Antibody Fv variants against bacterial glycine cleavage system H protein

The starting design is an antibody Fv that rests on its target, a bacterial glycine cleavage system H protein, through the loops of its heavy chain. HC and LC denote the Fv's heavy and light chains, each numbered sequentially.

Starting design: VH: EVQLVQSGAEVKKPGSSVKVSCKASGYTSTAGIIHWVRQAPGQGLEWIGEILIYFGWVKYNQKFKDRATLTVDKSTSTAYMELSSLRSEDTAVYYCARSGPTEEERILKVWGQGTLVTVSS VL: DIQMTQSPSSVSASVGDRVTITCKASQSISTNLAWYQQKPGKSPKLLIYKAGNLASGVPSRFSDSGSGTDFTLTISSLQPEDFATYFCQQSYDSPWTFGGGTKVEIK

Target: MAQYEIPQGLYYTRDHAWVKVEGNTIRIGITDFMQKLAGEITFIRIPRVGKTLAAGATLSSIQSGKWAGKIQVPLAGKVLAVNSELPGNPKLLNSDSYGAGWICVMEPDNLAAGLQDLIHGDDADKFFTEEHAKFAKPE

Predicted starting complex, target first:
Amino acid sequence: MAQYEIPQGLYYTRDHAWVKVEGNTIRIGITDFMQKLAGEITFIRIPRVGKTLAAGATLSSIQSGKWAGKIQVPLAGKVLAVNSELPGNPKLLNSDSYGAGWICVMEPDNLAAGLQDLIHGDDADKFFTEEHAKFAKPE
Amino acid sequence: EVQLVQSGAEVKKPGSSVKVSCKASGYTSTAGIIHWVRQAPGQGLEWIGEILIYFGWVKYNQKFKDRATLTVDKSTSTAYMELSSLRSEDTAVYYCARSGPTEEERILKVWGQGTLVTVSS
Amino acid sequence: DIQMTQSPSSVSASVGDRVTITCKASQSISTNLAWYQQKPGKSPKLLIYKAGNLASGVPSRFSDSGSGTDFTLTISSLQPEDFATYFCQQSYDSPWTFGGGTKVEIK
């Protein structure tokens, strides 16, 4: 059985961002799998409201005791809202990655086209099973 | 079966930068870690840092943090180490080496052939 | 940083000799110690990892002992292909650090 949470109805990138469609906007965060691999997150830089970002650009920078890294933009668009609690409490990314740990809300340039490239449904179950197998076992 | 093939030797002036490539060939998982280690002539080995291939997450030896940049291009299975503000004491053979992602697997089983970087005025 | 002190810096030995190399960590590293062999012009080759675990394809004449701060590598009967430089390495804490090396030479 998987040791990580995989919520239904979400879209995912291969870089472990989750995307929730909320009407014409998307909400973005990191998966439970990613936050477990990162360890305790001690710093996050969130994007600015109003900024336009390309897919694959840097959405956020994070640091943990073990790693420093970046979270990539899943779909091109404009940042409408940000989770202003995260800079003061980055552990929300660990404790509630699919809920209170959300990073931002965006208005995508083309929602329908952008979603076609994302993982969802049965493909998400397969994706997380394969990801767990890669990281849970020795090379 | 996995091999790491590095870019060729380079001669550099003080103050310049060098970027060494490390291409994986053969079968390899994207979950691994690429480490960079250097060896000055007749000297021991010095760990520069590591990059988690899948996410591009990095950790640096503090000594190199302000001058070293580790990157990976997953589409070409190639890792890069860039060292800036070169000094003569940076003359060394630079190795890439691969480990697995977990603490139990963080052993340097596979090494590249090394890249000689010579820094001289 | 954890300093790894390796001794001797060199040893002159004959085929068939027993060779012992020591490595001392400046603090406890538990069993997080590896040994490498390096021949001139070549990259290092892993011999032993996580103290006591012989890497695949490494002959049984290679062994190690130790835990905490004091470690040894032993070659029970030196062969012609064993003339090389040997390094220890700790993987307990960042940055990873290596011993200064021991050159095993033909007497």
């Amino acid at each position: 059985m998987a040791q990580y949470e995989i919520p239904q109805g979400l879209y995912y990138t291969r870089d472990h961002a989750w995307v929730k469609v909320e009407g014409n906007t998307i909400r973005i965060g990191i998966t439970d799998f990613m936050q477990k691999l990162a360890g305790e997150i001690t710093f996050i830089r969130i994007p600015r409201v109003g900024k336009t970002l390309a897919a694959g650009a840097t959405l956020s920078s994070i640091q943990s005791g073990k790693w420093a890294g970046k979270i990539q933009v899943p779909l091109a668009g404009k940042v409408l809202a940000v989770n202003s609690e995260l800079p003061g409490n980055p552990k929300l990314l660990n404790s509630d990655s699919y809920g209170a740990g959300w990073i931002c809300v965006m208005e995508p340039d083309n929602l329908a086209a952008g979603l076609q490239d994302l993982i969802h449904g049965d493909d998400a179950d397969k994706f997380f099973t394969e990801e767990h197998a890669k990281f849970a076992k020795p090379e | 079966e996995v091999q790491l093939v590095q870019s060729g030797a380079e001669v550099k002036k003080p103050g310049s930068s060098v970027k060494v490539s490390c291409k994986a060939s053969g079968y390899t998982s994207t979950a691994g870690i690429i480490h960079w280690v250097r060896q000055a002539p007749g000297q021991g080995l010095e760990w520069i840092g590591e990059i988690l291939i899948y996410f591009g997450w990095v950790k640096y030896n503090q000594k190199f943090k302000d001058r070293a940049t580790l990157t990976v291009d997953k589409s070409t299975s190639t890792a890069y180490m860039e060292l800036s503000s070169l000094r003569s004491e940076d003359t060394a053979v630079y190795y890439c080496a691969r480990s697995g992602p977990t603490e139990e697997e963080r052993i340097l089983k596979v090494w590249g052939q090394g890249t000689l970087v010579t820094v001289s005025s | 940083d954890i300093q790894m002190t390796q001794s001797p810096s060199s040893v002159s030995a004959s085929v068939g000799d027993r060779v012992t190399i020591t490595c001392k960590a400046s603090q406890s590293i538990s069993t997080n110690l590896a040994w490498y062999q390096q021949k001139p012009g070549k990259s290092p080759k892993l011999l032993i990892y996580k103290a006591g675990n012989l890497a695949s394809g490494v002959p049984s004449r290679f062994s190690d002992s130790g835990s905490g701060t004091d470690f040894t590598l032993t070659i029970s009967s030196l062969q012609p292909e064993d003339f090389a430089t040997y390094f220890c390495q700790q993987s307990y804490d960042s940055p990873w650090t290596f011993g200064g090396g021991t050159k095993v030479e033909i007497k």

In CDR-H2, HC Trp57 lies across a target helix (Met34, Leu37, Ala38) and the stretch from Trp67 to Gly69, while HC Val58 pairs backbone to backbone with target Ala68. HC Ile33, Glu50 and Leu52 gather around target Trp67. HC Ala31, Tyr54 and Pro101 meet Phe135 in the target's C-terminal helix, and HC Arg98 forms a salt bridge with target Glu139.

All structures and binding outcomes here come from computation, with no experiment behind them. Each mutant is built on and compared with the reference, meaning the best design up to that point.

(1) HC Thr102Arg, in CDR-H3, makes the Fv far more likely to bind, by the model. The threonine only grazes target Phe135, whereas the arginine lies against target Ala136 and hydrogen bonds to its backbone. A long hydrogen-bond donor plausibly suits this helix end, where backbone carbonyls tend to be exposed. The gain comes although HC Glu103 loses its salt bridge to target Lys66 and HC Phe55 leaves target Asp15 and Leu37. This mutant becomes the reference.

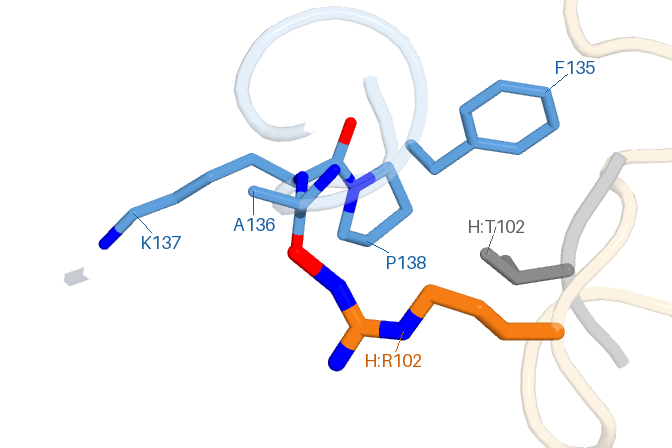
HC Thr102Arg beside target Phe135 to Pro138, with the old side chain gray, the new one orange and target residues blue. Dashes in these pictures mark polar contacts in a single prediction; the description keeps to bonds found in a majority of the models.

(2) HC Glu50Ile with HC Leu52Gly, both in CDR-H2, leaves binding far less likely in the model. Both original side chains rest against target Trp67. The mutant cannot be placed reliably, so its contacts are unknown. Stripping the surroundings of that tryptophan may be the cause, but neither change can be blamed alone.

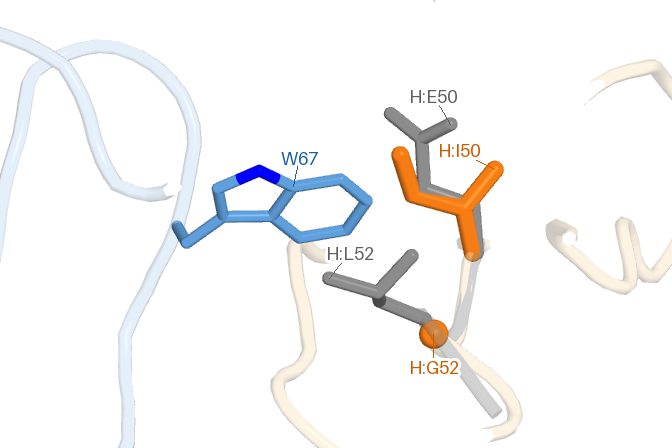
HC Glu50Ile and Leu52Gly, overlaid on the reference pose, with target Trp67.

(3) With HC Phe55Ile, the model finds the Fv much less likely to bind. In the reference, this CDR-H2 ring sits against target His16, and the mutant gives no trustworthy pose to compare. Isoleucine is still hydrophobic, which suggests that the site needs the reach or flat face of a ring.

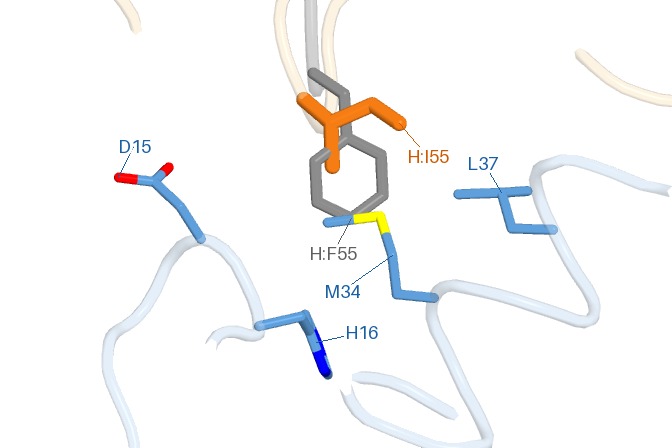
HC Phe55Ile among target Asp15, His16, Met34 and Leu37.

(4) HC Thr30Asp in CDR-H1, paired with HC Leu52Phe, is predicted to be about as likely to bind as the reference. The threonine brushes target Lys134, and the aspartate finds no stable partner. The phenylalanine keeps target Trp67 and adds Phe135, but HC Tyr54 loses its hydrogen bond to the backbone of target Arg14. Gains and losses may cancel, and the pair is not kept.

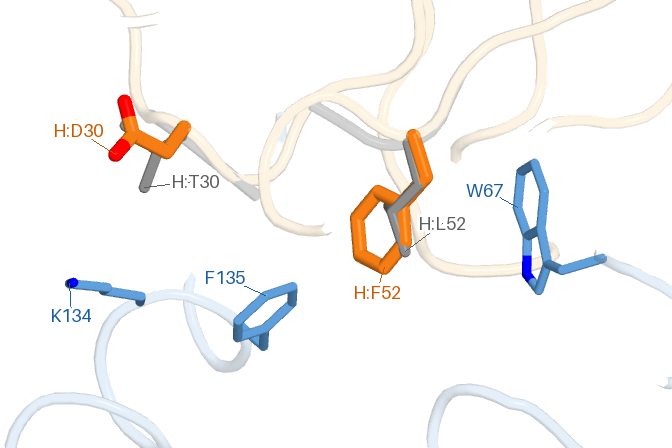
HC Leu52Phe and Thr30Asp with target Trp67, Lys134 and Phe135.

(5) HC Arg102Phe makes modelled binding far less likely. The ring settles against target Leu37 and Phe135, giving up the arginine's packing and backbone hydrogen bond at target Ala136. The salt bridge from HC Glu103 to target Lys66 returns without making up the loss. Together with the threonine result, this points to a need for a far-reaching polar group, beyond bulk alone.

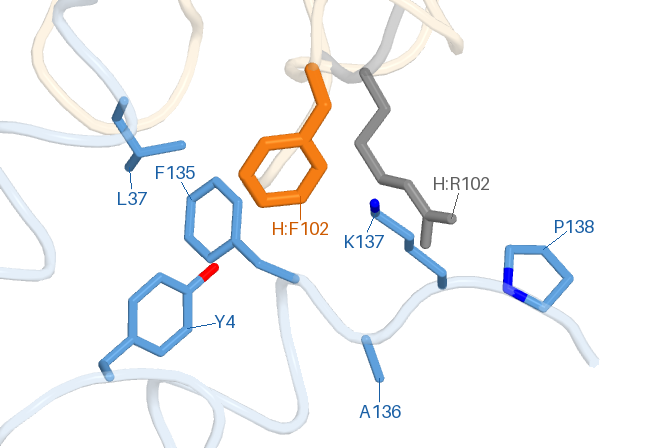
HC Arg102Phe near target Tyr4, Leu37 and Phe135 to Pro138.

(6) HC Val58Tyr gives an Fv that is more likely to bind, by the model. Either residue makes the backbone hydrogen bond to target Ala68 and lies against it, so the local contacts do not explain the gain. Elsewhere, HC Phe55 regains target Leu37 and HC Ala31 loses target Lys134. The tyrosine joins HC Arg102 in the reference.

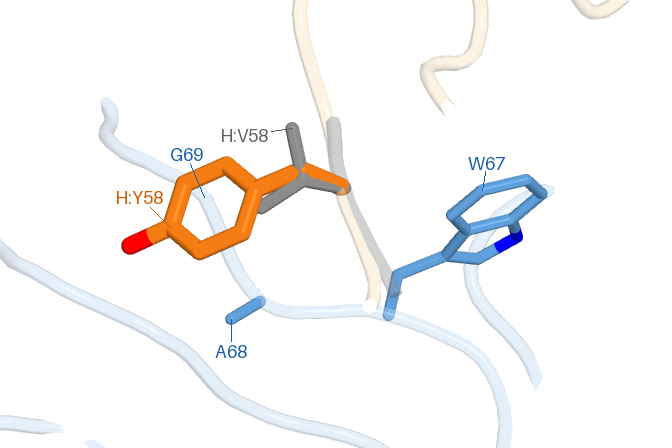
HC Val58Tyr alongside target Trp67, Ala68 and Gly69.

(7) After HC Trp57Tyr, binding is computed to be far less likely. The tyrosine retains target Met34 and Trp67 to Gly69 and picks up Ile62, but it no longer reaches Leu37 or Ala38 in the target helix. The larger indole probably matters because it spans helix and strand more fully. Tryptophan stays.

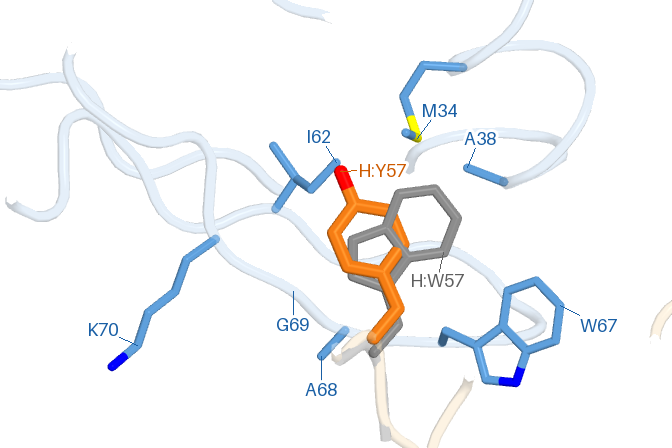
HC Trp57Tyr with target Met34, Ala38, Ile62 and Trp67 to Lys70.

(8) HC Ile33Phe, in CDR-H1, is less likely to bind according to the model. Old and new side chains both touch target Trp67, but HC Leu52 loses its own contact with that residue. The bigger ring may crowd its neighbour out of a shared site, and the change is dropped.

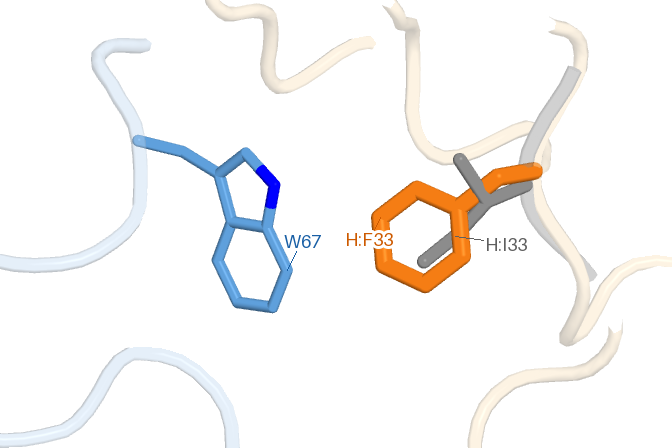
HC Ile33Phe next to target Trp67.

(9) HC Tyr58Thr lowers the predicted likelihood of binding. The backbone hydrogen bond with target Ala68 survives, as it needs no particular side chain, but the packing against that alanine disappears. A small polar residue seems to cover this strand less well, so the reference keeps tyrosine.

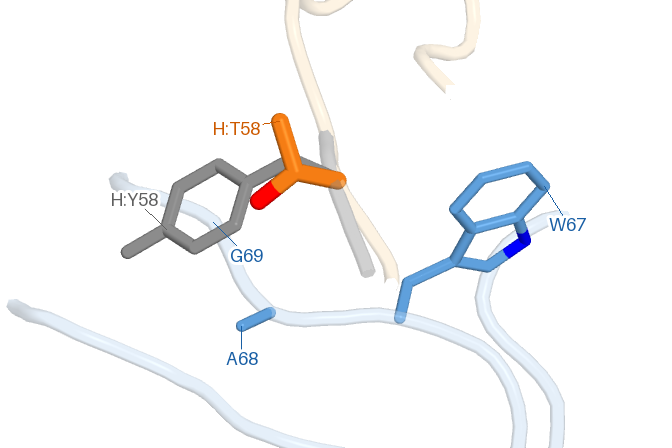
HC Tyr58Thr beside target Trp67, Ala68 and Gly69.

(10) For HC Arg106Thr, in CDR-H3, the model rates binding far less likely. The arginine only skims target Trp67, and the threonine has no lasting contact. Other residues lose more: target Glu139 gives up both its salt bridge to HC Arg98 and its backbone hydrogen bond to HC Glu105, and HC Trp57 comes off target Ala68. The arginine may therefore act indirectly, by holding the loop in shape.

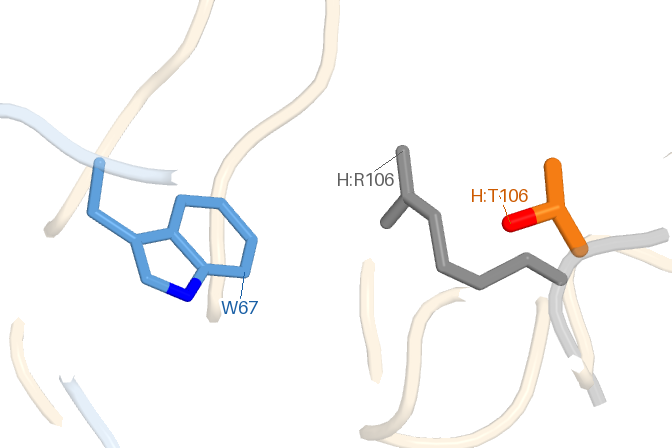
HC Arg106Thr with target Trp67.

(11) HC Glu105Lys, a charge reversal in CDR-H3, makes the Fv less likely to bind in the model. The glutamate lies along target Pro138 and Glu139 and hydrogen bonds to the latter's backbone, while the lysine scarcely reaches Pro138. A positive charge might seem suited to the target's acidic end, but fit appears to count for more here.

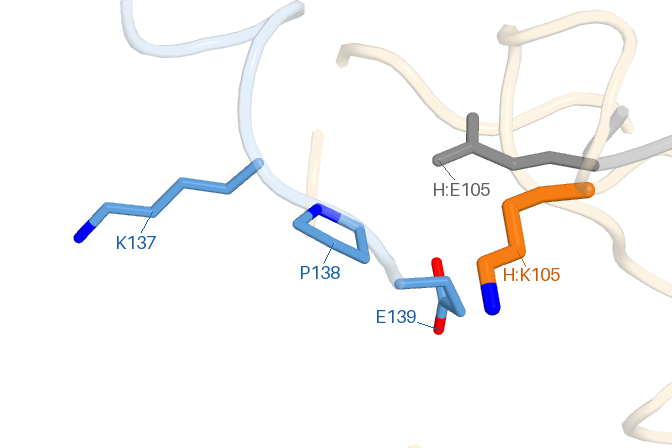
HC Glu105Lys near target Lys137, Pro138 and Glu139.

(12) Combining HC Leu52Asp and HC Trp57Met leaves the Fv far less likely to bind, by the model. Both original residues touch target Trp67, and the tryptophan also covers the patch around target Met34. No dependable pose emerges for the mutant. A charge in a hydrophobic spot and the loss of the indole could each be costly, and their effects cannot be separated.

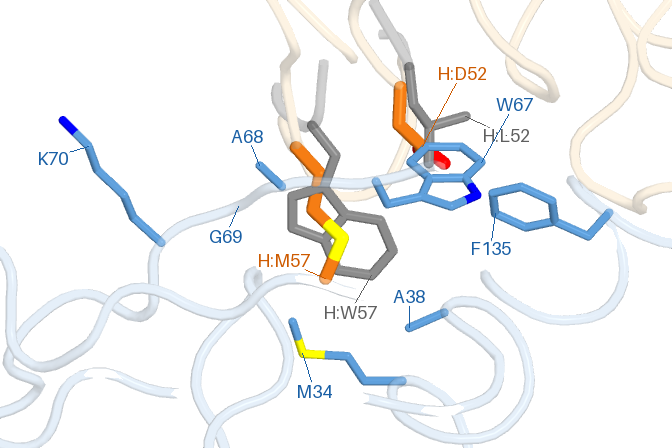
HC Trp57Met and Leu52Asp with target Met34, Ala38, Trp67 to Lys70 and Phe135.

(13) HC Arg98Met together with HC Arg106Gln comes out less likely to bind in the calculation. The methionine loses the salt bridge to target Glu139, and the glutamine swaps a faint touch on target Trp67 for one on Lys66. HC Glu105 also loses target Pro138 and its bond to Glu139. A looser hold on the target's tail is a reasonable explanation, though either change could contribute. Both arginines remain.

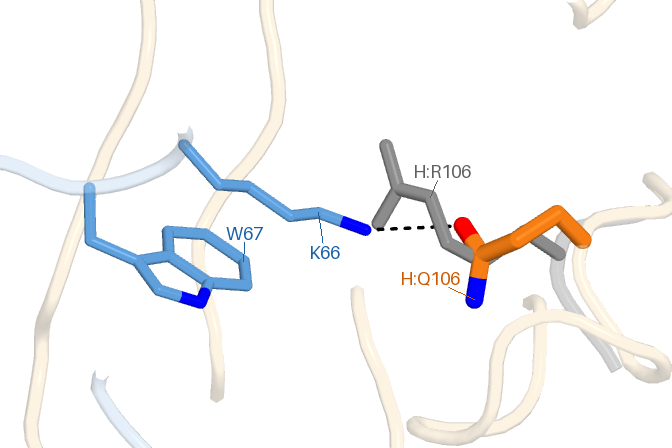
HC Arg106Gln beside target Lys66 and Trp67.

(14) HC Thr30Asp with HC Tyr54Lys is more likely to bind, the model predicts. The aspartate turns a glancing contact with target Lys134 into a salt bridge. The lysine replaces the tyrosine's hydrogen bond to target Glu131 with another salt bridge, while keeping target Phe135 and the bond to the Arg14 backbone. Each new charge also sits near a like charge, yet the pair seems to complement the helix overall. Neither change is tested alone, and both enter the reference.

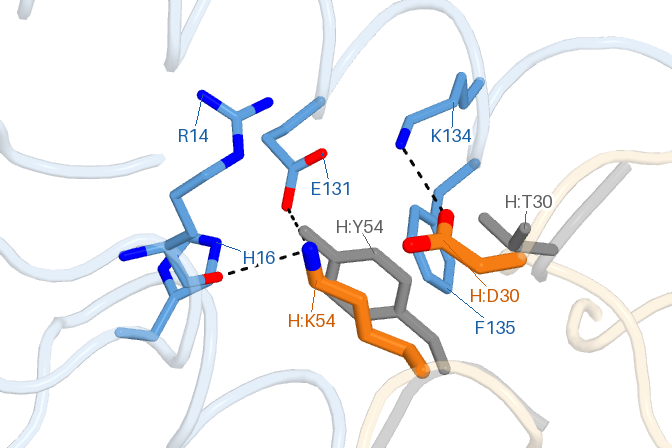
HC Tyr54Lys and Thr30Asp with target Arg14, His16, Glu131, Lys134 and Phe135.

(15) With HC Tyr58Asp, predicted binding becomes less likely. As with threonine, the backbone bond to target Ala68 persists while the packing goes, and here HC Glu50 also loses a hydrogen bond to target Trp67. Hydrogen bonds gained at target Ala136 and Glu139 do not compensate. Short polar side chains again appear to suit this position poorly, and tyrosine is retained.

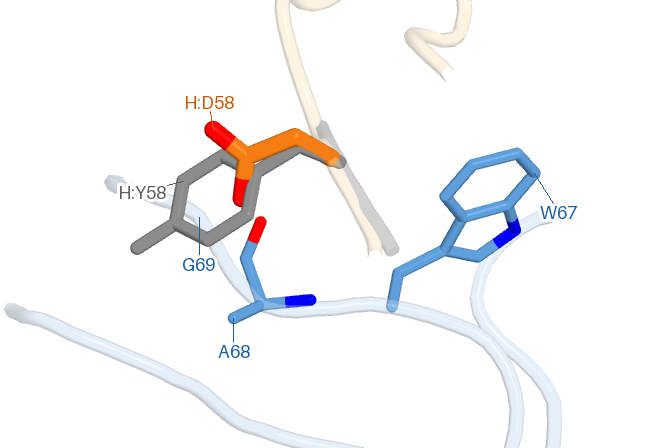
HC Tyr58Asp alongside target Trp67, Ala68 and Gly69.

(16) LC Asn53Thr, in CDR-L2, leaves the modelled likelihood of binding essentially unchanged. Neither side chain has a consistent contact with the target, which fits the neutral result. HC Glu50 stops packing against target Trp67, at no evident cost. The change is not carried forward.

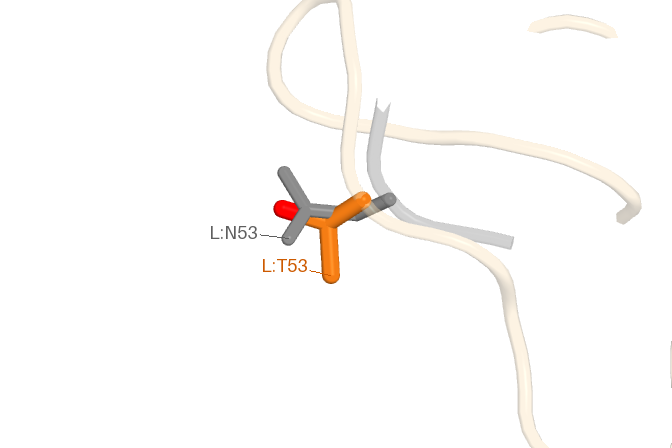
LC Asn53Thr, with no target residue near enough to draw.

(17) HC Pro101Val, in CDR-H3, makes the Fv more likely to bind, by the model. Proline and valine both rest on target Phe135, so the contacts leave the gain unexplained. Valine may preserve the hydrophobic contact while freeing the backbone next to HC Arg102. This mutant becomes the reference.

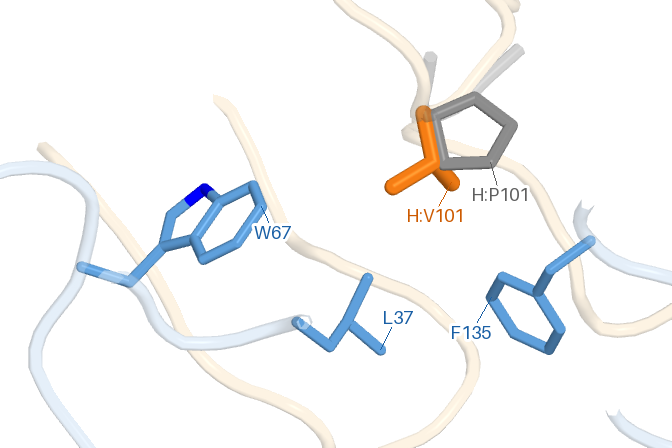
HC Pro101Val with target Leu37, Trp67 and Phe135.

The highest-ranked design of the series carries HC Thr30Asp, Tyr54Lys, Val58Tyr, Pro101Val and Thr102Arg. By the model, it is far more likely to bind than the starting design, and its interface is predicted with confidence.

Final design: VH: EVQLVQSGAEVKKPGSSVKVSCKASGYTSDAGIIHWVRQAPGQGLEWIGEILIKFGWYKYNQKFKDRATLTVDKSTSTAYMELSSLRSEDTAVYYCARSGVREEERILKVWGQGTLVTVSS VL: DIQMTQSPSSVSASVGDRVTITCKASQSISTNLAWYQQKPGKSPKLLIYKAGNLASGVPSRFSDSGSGTDFTLTISSLQPEDFATYFCQQSYDSPWTFGGGTKVEIK

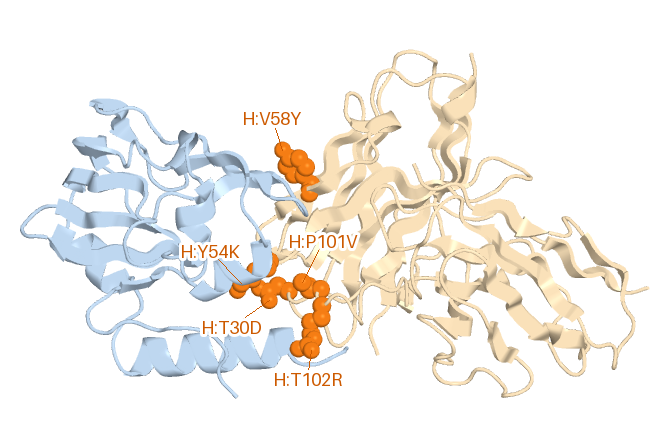
The whole final complex, with the target pale blue, the Fv pale orange and side chains that differ from the start as orange spheres.

Against this target, the predictions favor a hydrophobic core built mainly on CDR-H2. That means tryptophan at HC 57 to span the target's Met34 helix and Ala68 strand, and phenylalanine at HC 55 against target His16. HC Ile33, Glu50 and Leu52 surround target Trp67, and HC 58 pairs with the backbone of target Ala68, doing best as tyrosine among the residues tried.

At the target's C-terminal end, the predictions favor arginine at HC 102 to reach Ala136 and valine at HC 101 on Phe135. They also favor HC Asp30 and Lys54, taken together, opposite target Lys134 and Glu131. HC Arg98 and Glu105 hold the target's tail, apparently supported by HC Arg106.

The predictions argue against smaller side chains at HC 55 or 57, a ring in place of HC Ile33 or Arg102, short polar residues at HC 58 and lysine at HC 105. Glycine or aspartate at HC 52 is suspect, though each is seen only alongside another change. Replacing HC Arg106 is also best avoided, despite how little of the target it touches.